The target was a NIPSNAP domain-containing protein from Streptomyces, possibly a single domain of a longer chain. Its binding site spanned helices and strands, mixing aromatic side chains with several arginines and lysines.

Target sequence: MTAVQILDTVVLTGDQVEGWLRRWRTEYLPGARERGMVAERVWRTWTGPDTAAVRILWSLPDSGAFFAARSAAKRDPRVTAFWAATDEIARGRKRQVLEPVDPDEDGEGGAA

Starting design, an 87-residue minibinder: GKKLSELSKEEIKEALELFQKFRKEHLSYKEVLKLSSKDPDVAFYLSIFKKFVMDEDNWEGFPNSPEEIFQQQIPLYIDYLKELLAQ

Predicted complex (target, then binder):
């Protein structure tokens, strides 16, 4: 069983971040949780004088859960509506699937 | 065409071996598409993968490139095929 991690990045003007996070918490996050996605961490970082990126780390328990959540999101018009509204104000967004790497693991077959 | 849910266990095993080879050889999506133009078995399994993974509707409108989607999701697809075989 291999956990799946997803990183969402949304680039916004700095003055829109708090409003966008408020909408994300109320309009997207509950549905994402119903689909089995766990919001592990949310960050904001400045990328320019008036530009910020919001980064959201999600986890799911395995690949089957990931594909099921994706299929459910596809069918949910609230997901489509949320991202359409986001795209009206965001400068860009990206979703990355992440493969966890254990910083202490020295590989398969090693004795130490 | 055939959907992933319609594959026999033998076909799932064949798909698994094929996608494991793609990853082991570090093939790009472009290289896999080239193989599919020359090999009907690759074309068959790739078409199922494309419909299941690469369909733009599967990404909530995120504008990731096809190469990014391929590289990032092929390990998940491999794991999912293994899960299906274990059922």
């Amino acid at each position: 069983m291999t956990a799946v991690q997803i990183l969402d990045t949304v680039v916004l003007t700095g003055d829109q971040v708090e409003g966008w996070l408020r909408r994300w918490r109320t309009e997207y996050l509950p549905g994402a949780r119903e689909r089995g996605m766990v919001a592990e961490r949310v960050w904001r970082t400045w990328t320019g004088p008036d530009t910020a990126a919001v980064r959201i780390l999600w986890s799911l328990p395995d690949s089957g859960a990931f594909f099921a959540a994706r299929s459910a999101a596809k069918r949910d018009p609230r997901v489509t509506a949320f991202w359409a509204a986001t795209d009206e104000i965001a400068r860009g967004r990206k979703r990355q699937v992440l493969e966890p790497v254990d910083p202490d693991e020295d590989g398969e077959g090693g004795a130490a | 065409g055939k959907k992933l849910s319609e594959l026999s266990k033998e076909e799932i095993k064949e798909a698994l071996e094929l996608f494991q080879k793609f990853r082991k050889e570090h093939l790009s999506y472009k290289e896999v598409l080239k193989l599919s133009s020359k090999d009907p078995d690759v074309a068959f399994y790739l078409s199922i993968f494309k419909k299941f993974v690469m369909d733009e509707d599967n990404w909530e409108g995120f504008p990731n490139s096809p190469e990014e989607i391929f590289q990032q999701q092929i390990p998940l697809y491999i794991d999912y095929l293994k899960e299906l075989l274990a059922q």

All structures, and the effect of every change, were computed rather than measured.

In the starting model, the binder's third and fourth helices set Phe52, Val53, Leu76 and Tyr80 against target Phe67. The loop between those helices placed binder Glu60 and Phe62 beside target Trp83 and Arg95, and binder Arg23 reached from the first helix to target Glu99. Each trial changed the best binder so far, the incumbent. Residues below belong to the binder unless identified as the target's.

Trial 1 combined His26Arg and Phe49Tyr, and the predicted verdict was an equivalent binder. Neither loop position 26 nor position 49 in the third helix had a lasting contact with the target, before or after. The added charge and hydroxyl apparently found no partner across the interface, and the starting design remained the incumbent.

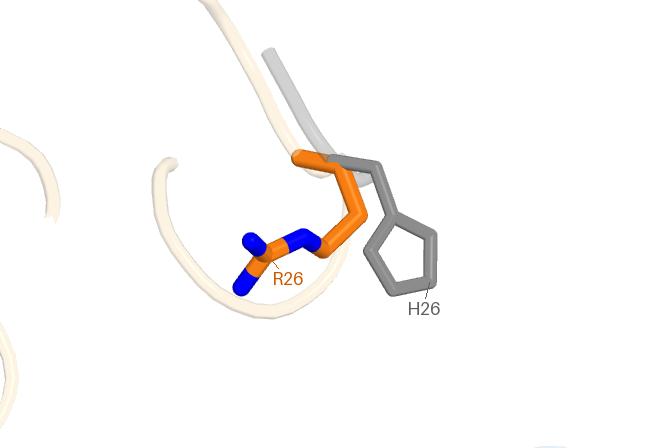
His26Arg, with the old side chain gray and the new one orange; target residues, blue in close-ups, are too distant to appear here. In every panel, a dashed line is a polar contact in that particular model; some don't hold up in repeat predictions, and the text doesn't count them.

In trial 2, Arg23Asp and Trp59Tyr left predicted affinity about unchanged. Position 23 lost its salt bridge to target Glu99. In the loop, Trp59 had rested against target Arg95, whereas the smaller tyrosine only grazed target Arg70. Neither original contact seemed essential, but the changes were not kept.

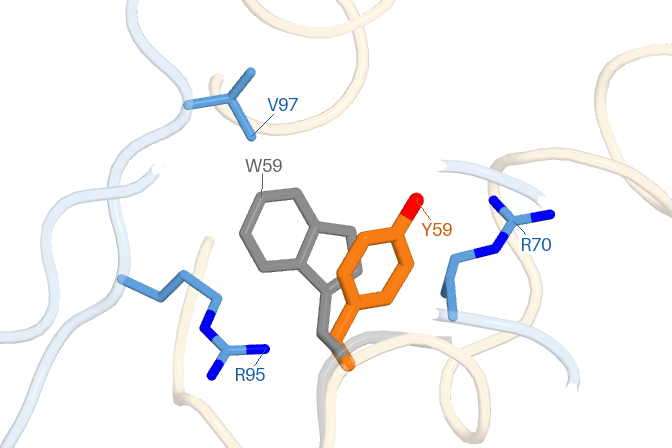
Trp59Tyr with target Arg70, Arg95 and Val97.

The expected effect of Asn58Glu and Glu60Gly, in trial 3, was much weaker binding. Glu60 had hydrogen-bonded to target Tyr28 and Trp83, formed a salt bridge with target Arg95, nestled against target Ala73 and Val79, and made a backbone hydrogen bond to target Arg93. Glycine kept none of this, and position 58 lost touch with target Arg70. Removing a carboxylate so well matched to nearby donors and positive charge was the likelier cause, though the changes were not separated.

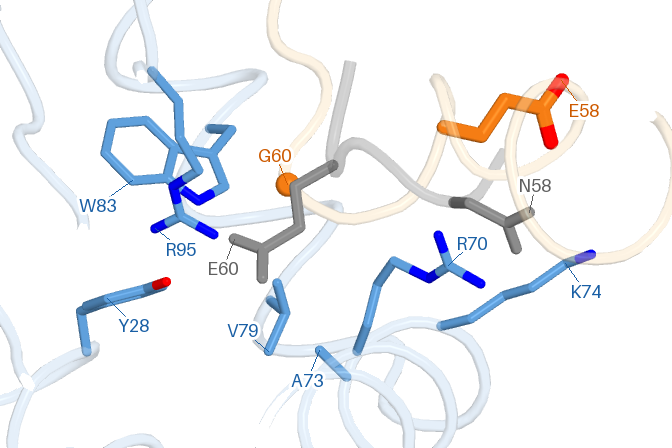
Glu60Gly and Asn58Glu with target Tyr28, Arg70, Trp83 and Arg95.

Trial 4 paired Phe62Asp with Asn64Trp, and the prediction was a severely impaired binder. The Phe62 ring had lain among target Asp8, Trp83, Arg93, Lys94 and Arg95. Aspartate covered less of that surface, although it gained a salt bridge to target Lys94 and a hydrogen bond to the backbone of target Arg95. Trp64 retained asparagine's bond to that backbone. The new polar contacts apparently could not replace the ring, and the bulky tryptophan may also have disturbed the loop.

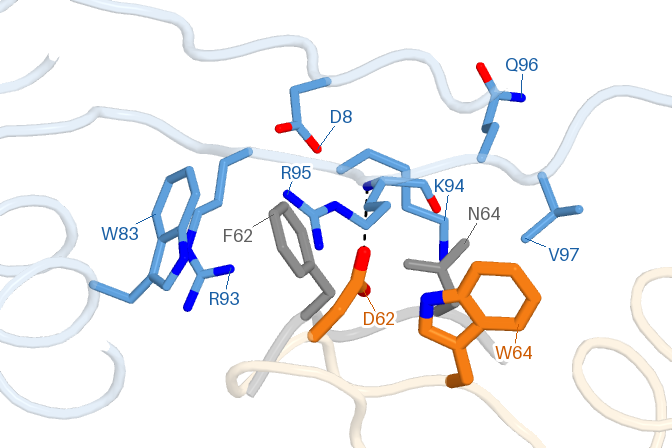
Phe62Asp and Asn64Trp with target Asp8, Trp83 and Arg93 through Val97.

Computed affinity after Glu60Ala and Glu68Leu, in trial 5, was reduced. Alanine still touched target Trp83 but could supply neither glutamate's side-chain hydrogen bonds nor its salt bridge. Position 68, in the fourth helix, gave up only a glancing contact with target Lys94, so the loss at position 60 was the more plausible explanation.

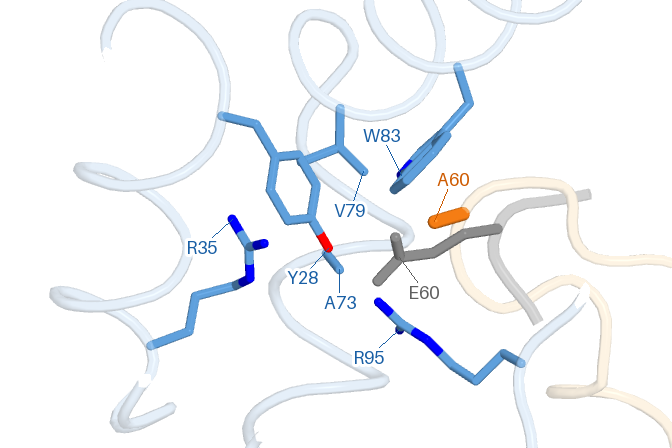
Glu60Ala with target Tyr28, Arg35, Trp83 and Arg95.

In trial 6, Glu60Gln, Gly61Gln and Gln72Arg were expected to weaken binding greatly. Despite its similar shape, neutral Gln60 lost glutamate's network and merely brushed target Arg93, to which Gln61 now made a backbone hydrogen bond. Arg72 lay against target Val97 without glutamine's hydrogen bond to its backbone. The charge at position 60 may have mattered, but replacing the flexible glycine or Gln72 could also have contributed.

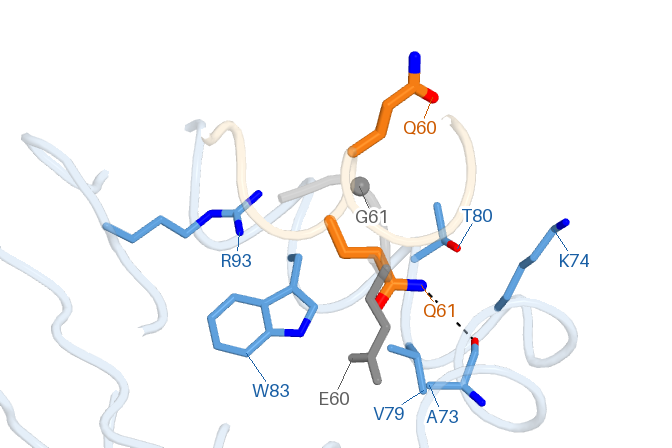
Glu60Gln and Gly61Gln with target Ala73, Val79, Trp83 and Arg93, the old binder overlaid on the new pose.

Trial 7 introduced Arg23Lys, Asn64Gly and Tyr77Phe, giving a binder modelled as equivalent. Lysine preserved the salt bridge to target Glu99, and Phe77 skimmed target Phe67 as tyrosine had. Gly64 dropped the hydrogen bond to the backbone of target Arg95, which suggested that this bond was dispensable. The incumbent stayed.

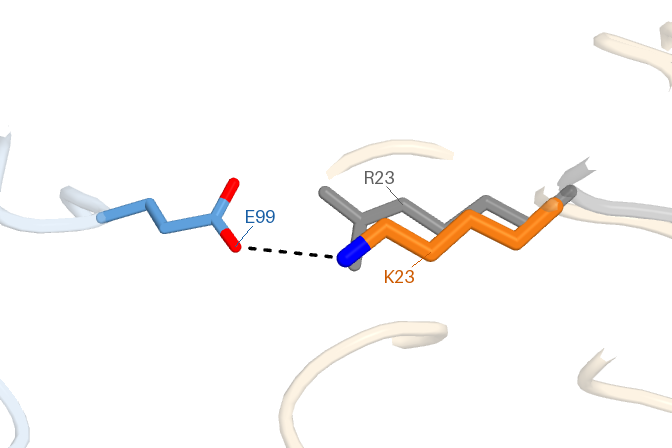
Arg23Lys with target Glu99.

After Asn58Thr and Asn64Thr, in trial 8, predicted affinity was essentially unchanged. Thr58 hydrogen-bonded to target Arg70 and also reached target Lys74, while Thr64 kept only a faint contact with target Arg95. The gain and loss may have offset each other, or both may have mattered little. Neither change was carried forward.

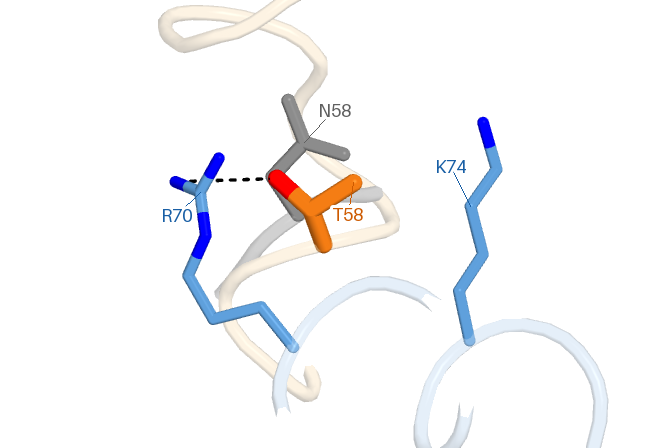
Asn58Thr with target Arg70 and Lys74.

The modelled effect of Glu68Asp and Gln72Arg, in trial 9, was weaker binding. The shorter Asp68 lost a marginal contact with target Lys94. Gln72 had leaned on target Gln96 and hydrogen-bonded to the backbone of target Val97, whereas arginine simply rested against the latter residue. Glutamine's amide probably suited the strand's backbone better, although neighbouring loop contacts shifted too.

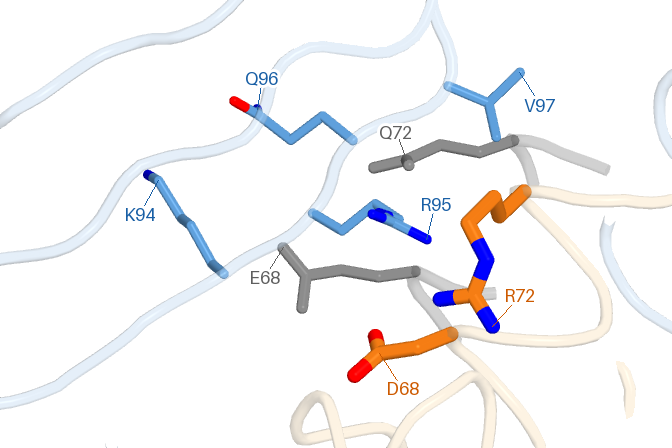
Gln72Arg and Glu68Asp with target Lys94 through Val97.

Trial 10 combined Asn64Met and Pro75Lys, and the predicted verdict was an improved binder. Pro75 had made no persistent contact, but lysine reached target Glu99. Met64 only brushed target Arg95, losing the bond to its backbone. Elsewhere, Glu83 gained contacts with target Asp62 and Ser63, while Val53 left target Phe67. Removing a proline from the fourth helix and placing a positive charge near an acid were both plausible benefits, but the contribution of Met64 was not isolated. This design became the incumbent.

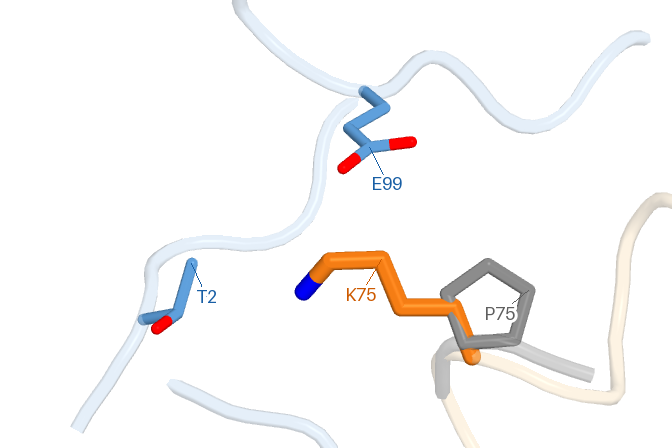
Pro75Lys with target Thr2 and Glu99.

In trial 11, Asn58Ser and Glu83Gln left computed affinity level with the new incumbent's. Serine maintained the contact with target Arg70. Gln83, in the fourth helix, removed a negative charge beside target Asp62 and kept the hydrogen bond to the backbone of target Gly64, but lost contact with target Ser63. Any relief of repulsion brought no net benefit, and the changes were set aside.

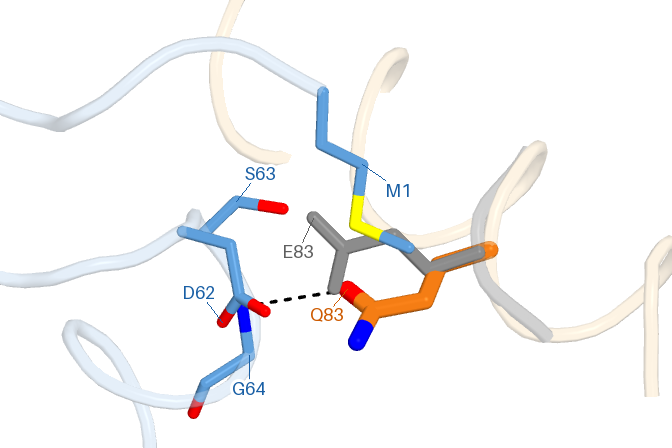
Glu83Gln with target Met1, Asp62, Ser63 and Gly64.

Asp57Thr, Met64Tyr and Asp79Arg, in trial 12, were predicted to make binding weaker. Arg79 turned slight contacts with target Thr2 and Ser63 into hydrogen bonds, and Tyr64 bonded to the backbone of target Arg95. However, Thr57 lost aspartate's contact with target Lys74, and Lys75 replaced Arg23 in the salt bridge to target Glu99. Losing an acid near the target's lysine may have hurt, but the contacts did not clearly explain the decline.

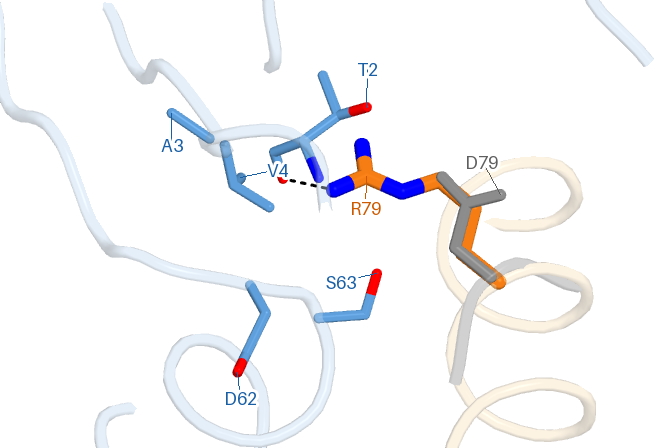
Asp79Arg with target Thr2, Val4, Asp62 and Ser63.

Trial 13 brought together Ile12Leu, Met54Leu and Gln71Lys, and the computed verdict was an improved binder. None of these positions, in the first, third and fourth helices respectively, steadily touched the target before or after. Val53, however, regained target Phe67 and added a backbone hydrogen bond to target Arg70. An indirect adjustment of the helices was possible, though no single change could be credited. All three were carried forward in the new incumbent.

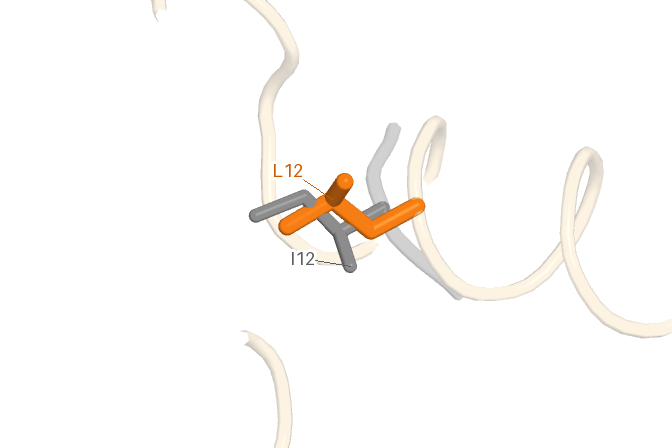
Ile12Leu, with no target residue near enough to be drawn.

Predicted affinity after Gly61Asp and Glu83Asn, in trial 14, was sharply reduced. The shorter Asn83 no longer reached target Asp62, Ser63 or Gly64, and Leu76 lost its backbone hydrogen bond to target Ser63. Asp61 grazed target Arg93 just as glycine had, but may have restricted the loop's shape. Either the lost helix contacts or a strained loop could have accounted for the result.

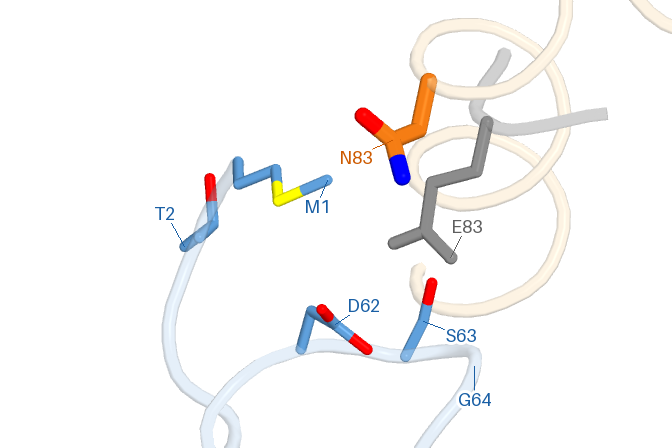
Glu83Asn with target Asp62, Ser63 and Gly64.

The expected effect of Phe62Lys and Tyr77Met, in trial 15, was far weaker binding. Lys62 touched only target Arg93, giving up the ring's contacts with target Trp83, Lys94 and Arg95, and Gln72 lost its bond to the backbone of target Val97. Met77 remained at the fringe of target Phe67. The probable cause was exchanging a broad aromatic surface for a flexible cation in an already basic patch.

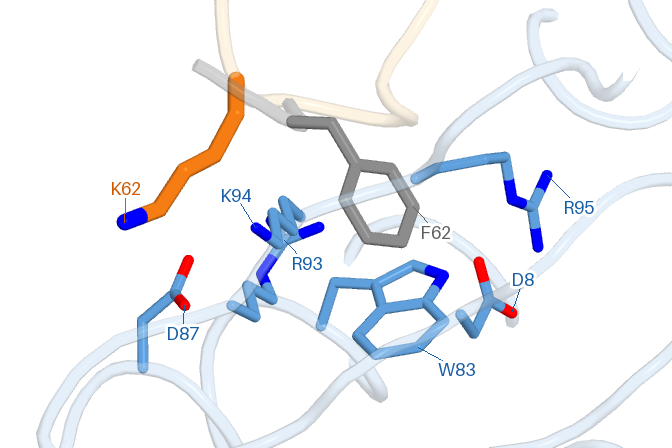
Phe62Lys with target Trp83, Arg93, Lys94 and Arg95.

Trial 16 applied Asn58Ser and Glu83Gln to the current incumbent, and the prediction was an equivalent binder. Asn58 had no stable contact in this background, while serine hydrogen-bonded to target Arg70. Of glutamate's contacts, Gln83 retained only the bond to the backbone of target Gly64. The pair thus appeared tolerated in both backgrounds, but was not adopted.

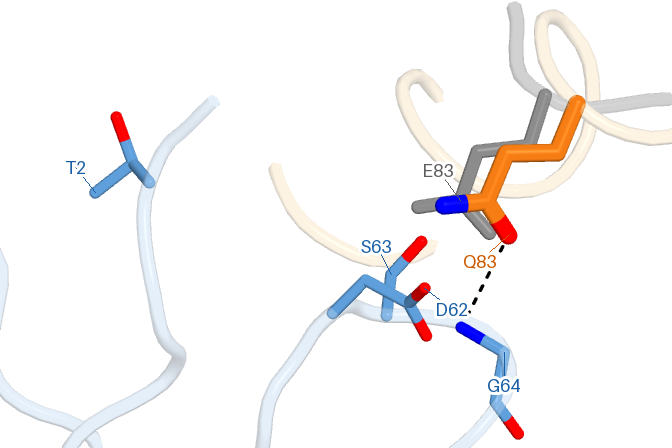
Glu83Gln with target Thr2, Asp62, Ser63 and Gly64.

With Arg23Lys, Ser37Lys and Glu83Gln, in trial 17, modelled affinity stayed about the same. Lys23 held the salt bridge to target Glu99, and position 37, in the second helix, remained out of contact. Gln83 touched target Met1 and hydrogen-bonded to target Asp62, Ser63 and the backbone of target Gly64. Its amide seemed to serve about as well as the acid, and the incumbent stood.

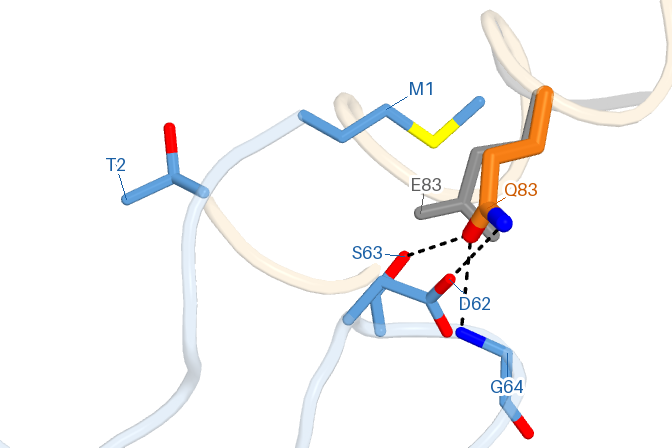
Glu83Gln with target Met1, Thr2, Asp62, Ser63 and Gly64.

In trial 18, Phe62Glu and Gln72Val were expected to weaken binding. Glu62 lay along target Lys94 and bonded to the backbone of target Arg95, but lost the ring's contacts with target Trp83 and Arg93. Val72 still touched target Val97, yet its side chain could not form glutamine's hydrogen bond. Both losses plausibly contributed, and the changes were discarded.

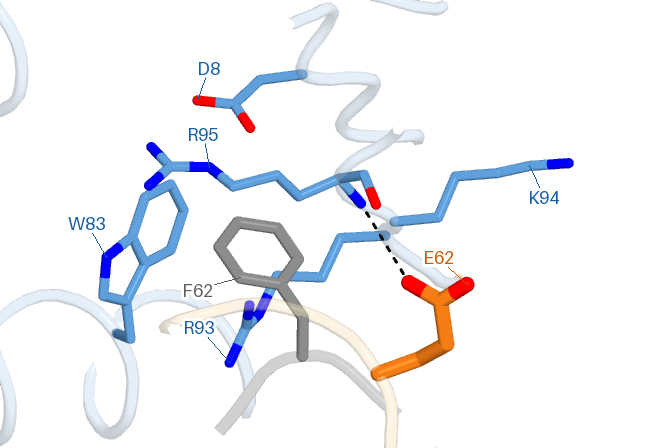
Phe62Glu with target Asp8, Trp83, Arg93, Lys94 and Arg95.

The best design overall came from trial 13. It carried Ile12Leu, Met54Leu, Asn64Met, Gln71Lys and Pro75Lys, had a confidently modelled interface, and was predicted to bind better than the starting design.

Final sequence: GKKLSELSKEELKEALELFQKFRKEHLSYKEVLKLSSKDPDVAFYLSIFKKFVLDEDNWEGFPMSPEEIFKQQIKLYIDYLKELLAQ

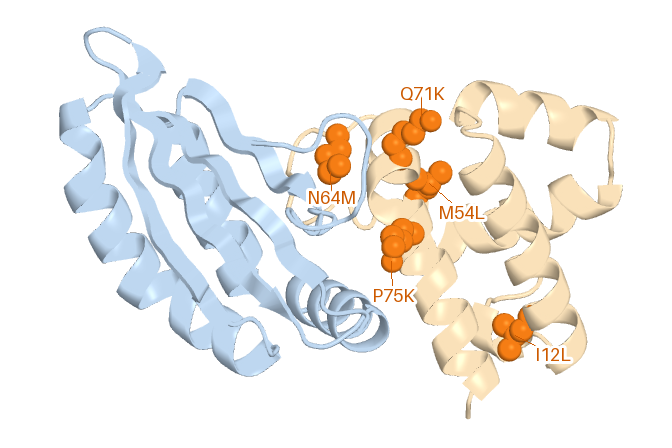
The whole final complex, with the target pale blue, the binder pale orange and side chains that differ from the start as orange spheres.

Taken together, the predictions favored a loop anchored by an acid and an aromatic ring. Glu60 supplied a carboxylate for target Tyr28, Trp83 and Arg95, while Phe62 covered target Trp83 and the strand from target Arg93 to Arg95. Every trial replacing either fared worse, as did those replacing the intervening Gly61 or Gln72, whose amide met the backbone of target Val97. These changes always came with others, so the individual assignments remained inferences. Phe52, Val53, Leu76 and Tyr80 formed a hydrophobic patch around target Phe67 but were never varied.

Along the fourth helix, the predictions favored lysine over proline at position 75, at least alongside Met64, and accepted glutamate or glutamine at 83, both long enough to reach the backbone of target Gly64. Positions 23, 58 and 64 tolerated several side chains, and changes outside the interface were also able to help. The predictions argued against shortening or neutralizing Glu60, putting a charge at 62, adding a side chain at 61 or giving up the amide at 72, even where new polar contacts appeared in exchange.